Mutating a minibinder against RimM

The target is ribosome maturation factor RimM from Escherichia coli O8.

Target sequence: MSKQLTAQAPVDPIVLGKMGSSYGIRGWLRVFSSTEDAESIFDYQPWFIQKAGQWQQVQLESWKHHNQDMIIKLKGVDDRDAANLLTNCEIVVDSSQLPQLEEGDYYWKDLMGCQVVTTEGYDLGKVVDMMETGSNDVLVIKANLKDAFGIKERLVPFLDGQVIKKVDLTTRSIEVDWDPGF

Starting binder sequence: SDAARARIKQFMKELKAMNLKQLQKLMARLQDEVQAQIEAEKDGARKKRGKPILKKVRRIVAGLKDLGEAEQIAKLKVLIFGILQEYGLTIN

Computed backbone of the complex, before any changes:
Amino acid sequence: MSKQLTAQAPVDPIVLGKMGSSYGIRGWLRVFSSTEDAESIFDYQPWFIQKAGQWQQVQLESWKHHNQDMIIKLKGVDDRDAANLLTNCEIVVDSSQLPQLEEGDYYWKDLMGCQVVTTEGYDLGKVVDMMETGSNDVLVIKANLKDAFGIKERLVPFLDGQVIKKVDLTTRSIEVDWDPGF
Amino acid sequence: SDAARARIKQFMKELKAMNLKQLQKLMARLQDEVQAQIEAEKDGARKKRGKPILKKVRRIVAGLKDLGEAEQIAKLKVLIFGILQEYGLTIN
Repeated sequence: MSKQLTAQAPVDPIVLGKMGSSYGIRGWLRVFSSTEDAESIFDYQPWFIQKAGQWQQVQLESWKHHNQDMIIKLKGVDDRDAANLLTNCEIVVDSSQLPQLEEGDYYWKDLMGCQVVTTEGYDLGKVVDMMETGSNDVLVIKANLKDAFGIKERLVPFLDGQVIKKVDLTTRSIEVDWDPGF
Repeated sequence: SDAARARIKQFMKELKAMNLKQLQKLMARLQDEVQAQIEAEKDGARKKRGKPILKKVRRIVAGLKDLGEAEQIAKLKVLIFGILQEYGLTIN
């Protein structure tokens, strides 16, 4: 018997792609990815589909490139007739299961409003936004009105261990090793 | 480690002193060096991860031209800092 989450709709469904046509007679399917890097769709699990208004989980067994397409094999989908029933079904995940794709949104929500203090005790201000750079996320920090450096906004890279020393979501604080005048 | 911390502080000091023209020139050089590292990367997983990162960095840099000078400087500093740390590159 599946858990309540897997027996019901994903709490916050995110469409990542769509099942395409069947490939061959052994249950393989073409897949179309909506992710920026098409292969990233395979990093997010579990997948859900909706049939006749009902959510069900599918299990990816393997995938490979075929010409310009990607094809997948799903557990329990072993012939062409079974594969054809899934054609055009959207591939959906719950946002909680996409840390790489949704990491910024969930992680960003948790960080919003946190006080940011340097390892030397200087209050840099409060997190008001995050900026994505491709290599790392960046905290956007609104400085206090009485900021000793006259800075209104600070940008601090989220480099765990190197710059970010502690994130305490209970106290809503982030400790950083950062030059307040940067 | 102590060495890593010292390296970070030196990068902050050097970047803090740069003007927009210097930051733009450095960013252009770093994009080329990152591209070269990705092309030389033997680990397929690291290569796959690096390509989207470089594409995003280039898109962000192209968009900076629409911003005021102070905002361009601030964003270039943090982008450069991340690249230097991620790819083990230097300012020189």

Every structure and binding outcome here is a computed prediction, with no laboratory measurement behind it.

Q: With V78L, is the binder predicted to become less sticky toward the target?

A: Yes, less sticky in the prediction. The mutation lengthens a hydrophobic side chain on binder helix 4 by one carbon. Neither the starting design nor the mutant can be placed reliably on the target, so contacts cannot explain the drop. The start remains the working design.

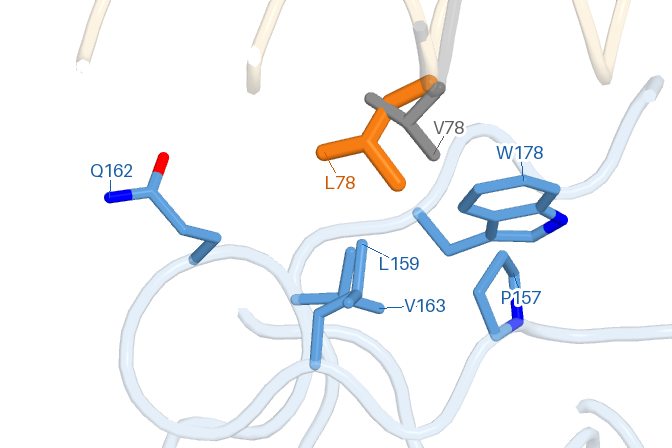
V78L, with the old binder laid onto the new pose, shows the old side chain in gray, the new one in orange, and target Pro157, Leu159, Gln162, Val163 and Trp178 in blue. Here and below, any dashes link polar atoms that lie close in one sampled model; the text goes by what most predictions agree on, which may be fewer bonds.

Q: For the I8R mutant, in which direction, if any, does predicted binding move?

A: Upward, by a large margin. With Ile8 on helix 1, the binder has no dependable placement. With Arg8 it settles onto the target, and the new side chain rests against target Gln162, despite the nearby positive charge of target Lys165. A flexible, polar side chain probably suits this polar patch better than a branched hydrocarbon does. I8R enters the working design.

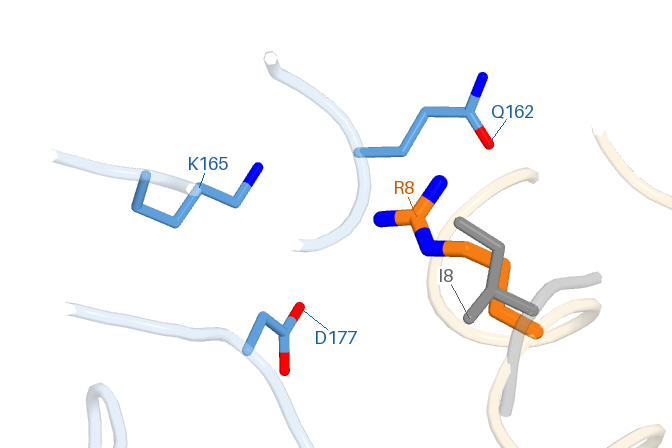
I8R is shown with target Gln162, Lys165 and Asp177.

Q: Is R8Q with I60L a predicted upgrade over the working design?

A: No, it is a predicted downgrade. Binder Gln8 trades arginine's contact with target Gln162 for a hydrogen bond to the backbone of target Asp177. On binder helix 3, Ile60 touches target Glu132 and Thr133, whereas Leu60 reaches only Thr133. Among other shifts, binder Lys75 loses target Met131, while binder Lys9 gains a salt bridge to target Asp177. This mutant alone cannot show which mutation is responsible, and neither is kept.

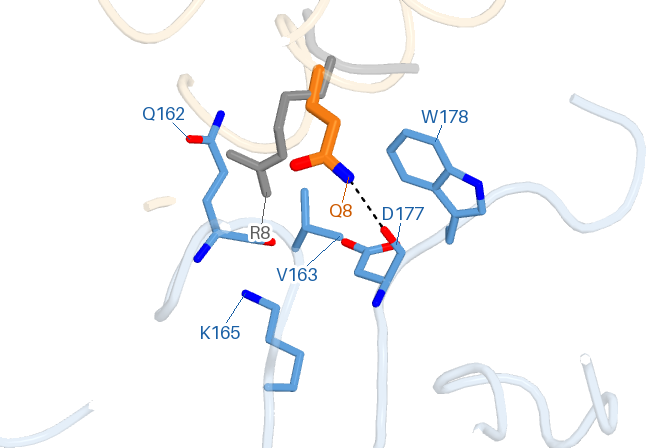
R8Q is shown with target Gln162, Val163, Lys165, Asp177 and Trp178.

Q: Does M12W improve predicted binding?

A: No, it makes predicted binding slightly worse. Met12, on binder helix 1, lies against target Trp178, Asp179 and Phe182. Tryptophan keeps those neighbors and adds target Asp177, so lost contacts do not explain the result. The rigid ring may simply fit less comfortably than a flexible chain. The working design keeps Met12.

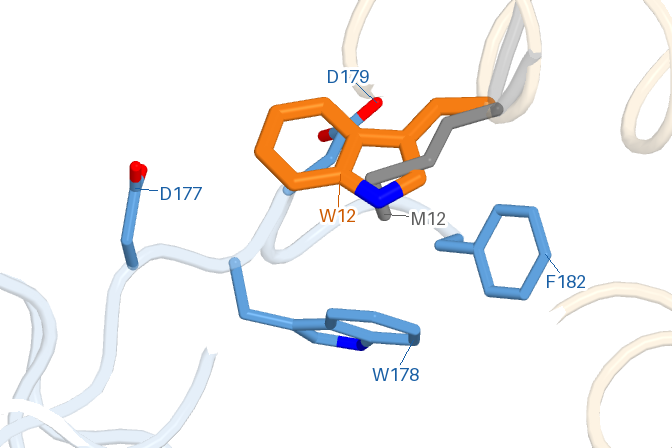
M12W is shown beside target Asp177, Trp178, Asp179 and Phe182.

Q: Which tag fits the prediction for R8Q alone: better, worse or tie?

A: Tie. Binder Gln8 again gives up target Gln162 and hydrogen-bonds to the backbone of target Asp177, and it no longer puts a like charge near target Lys165. A positive charge therefore seems unnecessary here. The tie also suggests that I60L, alone or in combination, accounts for the earlier double mutant's decline. The working design keeps Arg8.

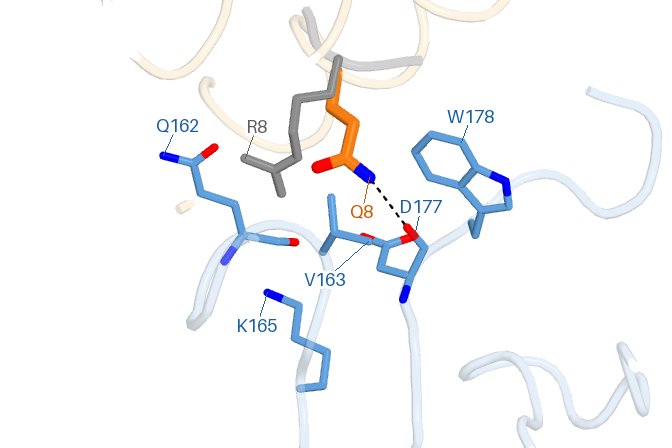
R8Q is shown among target Gln162, Val163, Lys165, Asp177 and Trp178.

Q: Would the binder be expected to bind better or worse after R5G and I60W?

A: Neither, as predicted binding is similar. Arg5 on binder helix 1 forms a salt bridge with target Asp177, while glycine makes no consistent contact. Binder Trp60 covers target Glu132 and Thr133 as isoleucine does, and binder Lys77 gains a hydrogen bond to the backbone of target Phe182. Both mutations may be harmless, or a gain may cancel a loss. Neither is carried forward.

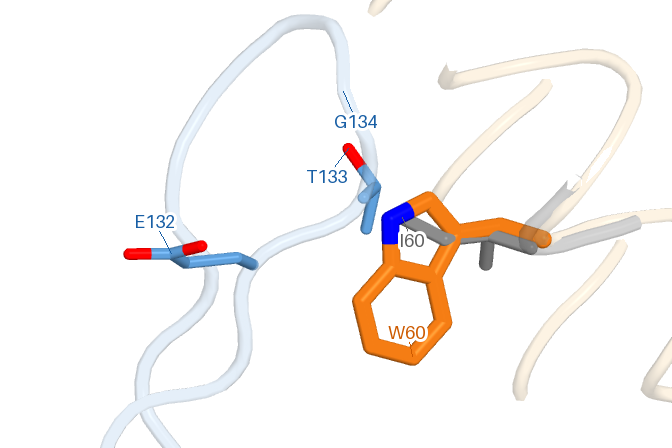
I60W is shown with target Glu132, Thr133 and Gly134.

Q: Does M12D make the modelled binder less sticky?

A: Yes, far less sticky in the model. Binder Met12 nestles against target Trp178, Asp179 and Phe182, but with Asp12 no trustworthy complex emerges. A short, negative side chain probably covers the aromatic rings poorly and is repelled by target Asp179. Met12 stays in the working design.

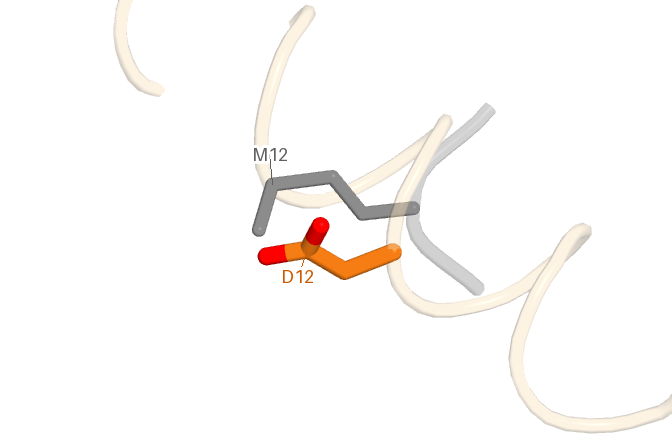
M12D is shown with the old binder laid onto the new pose and no target residue near enough to draw.

Q: Which way, if either, does R8Y shift computed binding?

A: Downward, and steeply. Binder Arg8 leans on target Gln162, whereas the tyrosine mutant has no reliable position on the target. Since arginine and glutamine are accepted here and isoleucine and tyrosine are not, the site seems to need a slender, flexible chain with a polar tip. The mutation is dropped.

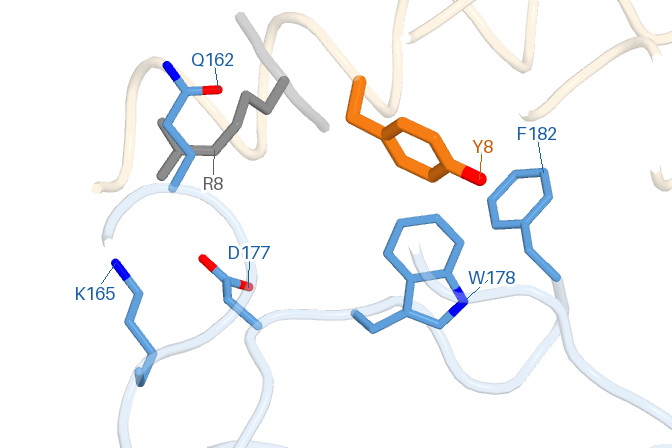
R8Y is shown with target Gln162, Lys165, Asp177, Trp178 and Phe182.

Q: Is I60N an upgrade over the working design for predicted binding?

A: No, it is a large predicted downgrade. Binder Ile60 lies along the target loop at Glu132 and Thr133, and with asparagine the whole docking becomes uncertain. Even polar loop residues offer carbon surfaces to pack against, and a small amide that is costly to remove from water probably covers them badly. The working design retains Ile60.

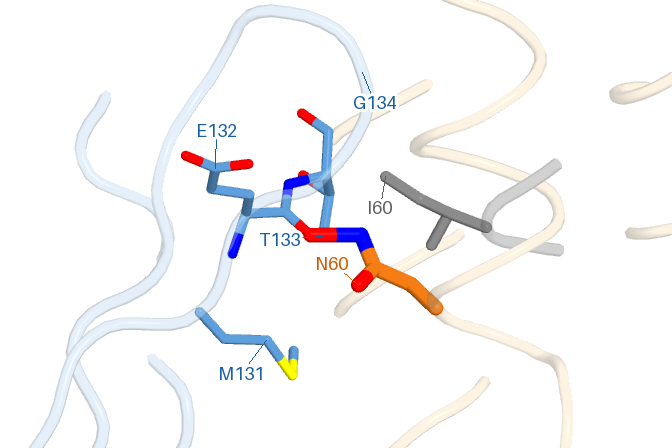
I60N is shown beside target Met131, Glu132, Thr133 and Gly134.

Q: Does R8K improve modelled binding?

A: No, the prediction is roughly neutral. In place of arginine's packing against target Gln162, binder Lys8 hydrogen-bonds to the backbones of target Gln162 and Asp177 and forms a salt bridge with the latter. Like charges also draw together, with binder Arg5 near target Lys165 and binder Asp43 near target Asp37 and Glu39, which may offset the new bonds. Lysine fits the flexible, polar pattern, but the working design is unchanged.

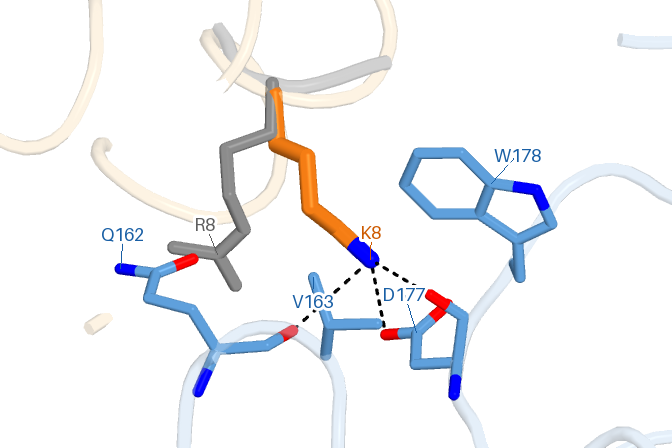
R8K is shown with target Gln162, Val163, Asp177 and Trp178, with the old binder overlaid on the new pose.

Q: Is the prediction for K16T with Q85N best tagged better, worse or tie?

A: Tie. Lys16 on binder helix 1 forms a salt bridge with target Asp179 and rests on target Gly181 and Phe182, while threonine only grazes Phe182. On binder helix 4, Asn85 swaps glutamine's packing against target Leu159 for a hydrogen bond to target Gln162. Binder Phe81 loses target Leu159 and Val163, but new contacts appear elsewhere, including a salt bridge from binder Lys48 to target Glu39. The exchanges may balance out, and neither mutation is kept.

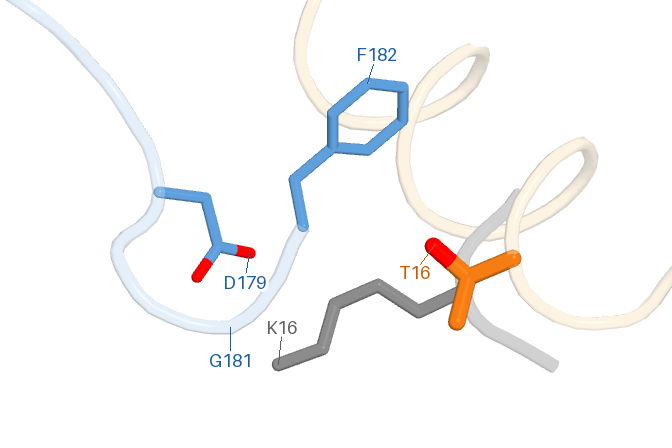
K16T is shown with target Asp179, Gly181 and Phe182.

Q: Would predicted binding be better or worse after Q85V?

A: Better. Both glutamine and valine at binder position 85 touch target Leu159, so the partner is the same and the chemistry differs. A compact hydrophobic side chain is plausibly a better neighbor for leucine than a polar amide is. Q85V joins I8R in the working design.

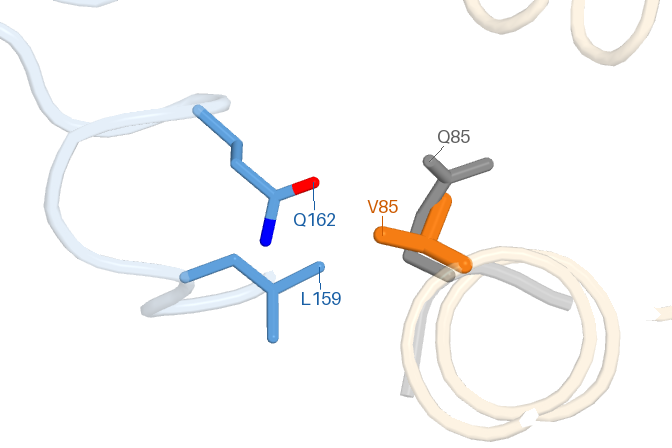
Q85V is shown beside target Leu159 and Gln162.

Q: With M12Q and I60F, is the binder expected to become less sticky?

A: No, it is predicted to be slightly stickier. Binder Gln12 keeps methionine's contacts with target Trp178 and Phe182 and hydrogen-bonds to the backbone of target Asp179. Binder Phe60 keeps isoleucine's contacts with target Glu132 and Thr133 and extends to target Met131, although binder Lys56 loses its salt bridge to target Glu132. Either mutation, or both, could supply the small gain. Both enter the working design.

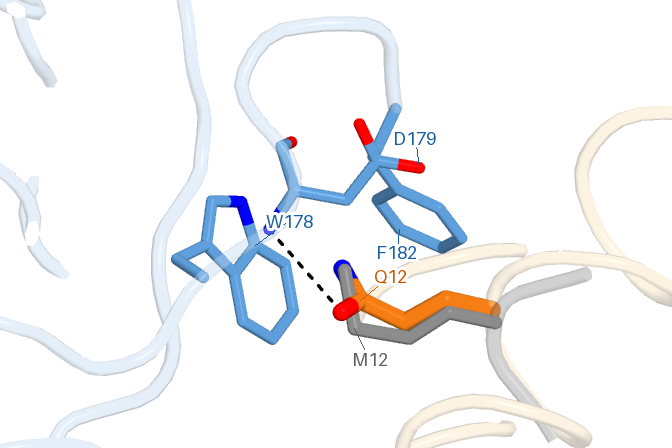
M12Q is shown with target Trp178, Asp179 and Phe182.

Q: For E86M, what is the direction of any change in predicted binding?

A: There is no clear movement either way. Glu86 on binder helix 4 touches target Leu159, and methionine also reaches target Ser135 and Asn136. Salt bridges form from binder Lys48 and Lys56 to target Glu39 and Glu36, respectively, while binder Arg5 stops packing against target Asp177. The contacts do not explain why the wider footprint brings no benefit. The working design keeps Glu86.

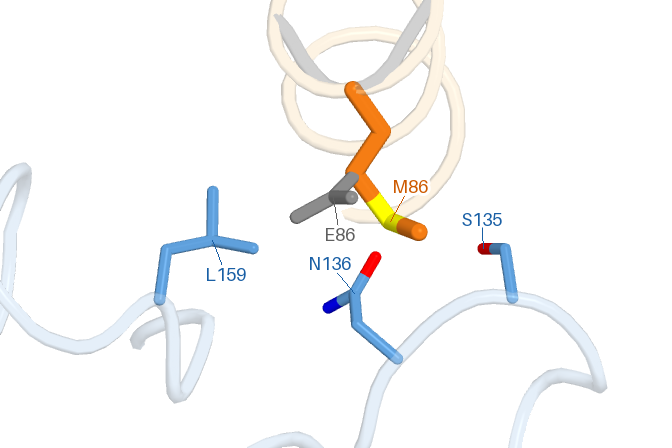
E86M is shown with target Ser135, Asn136 and Leu159, with the old binder overlaid on the new pose.

The best design overall carries I8R, M12Q, I60F and Q85V. It has a confidently modelled interface and is predicted to bind far better than the start.

Final binder sequence: SDAARARRKQFQKELKAMNLKQLQKLMARLQDEVQAQIEAEKDGARKKRGKPILKKVRRFVAGLKDLGEAEQIAKLKVLIFGILVEYGLTIN

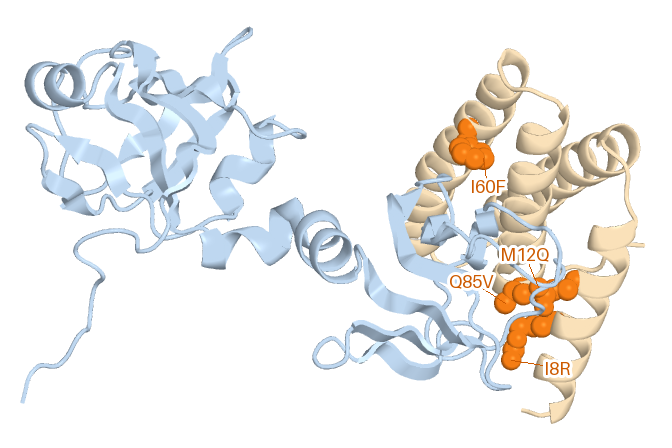
The final complex shows the target in pale blue and the binder in pale orange, with side chains that differ from the start as orange spheres.

Against RimM, the predictions favor a hydrophobic center on binder helix 4. Binder Val78 meets target Val138, Leu155 and Pro157, and binder Phe81 meets target Pro157, Leu159, Val163 and Trp178. Binder position 85 does best with valine against target Leu159. On binder helix 3, position 60 favors a hydrophobic side chain that spans target Glu132 and Thr133. Isoleucine serves, as apparently do phenylalanine and tryptophan, though both are tested only alongside another mutation.

On binder helix 1, the predictions favor flexible side chains along the target's C-terminal stretch. Binder position 8 takes arginine, lysine or glutamine near target Gln162 and Asp177. Binder position 12 takes an uncharged chain against target Trp178 and Phe182, either methionine or, in company with I60F, glutamine. Binder Leu15, Lys16 and Lys77 also surround target Phe182. The salt bridges from binder Arg5 and Lys16 may be dispensable, judging from double mutants.

Above all, the predictions argue against isoleucine or tyrosine at binder position 8, aspartate at 12 and asparagine at 60. They also disfavor leucine at 78, in a comparison with no reliable structure, probably leucine at 60 and, mildly, tryptophan at 12. They favor matching each side chain's shape and polarity to its patch of the target over simply adding contacts.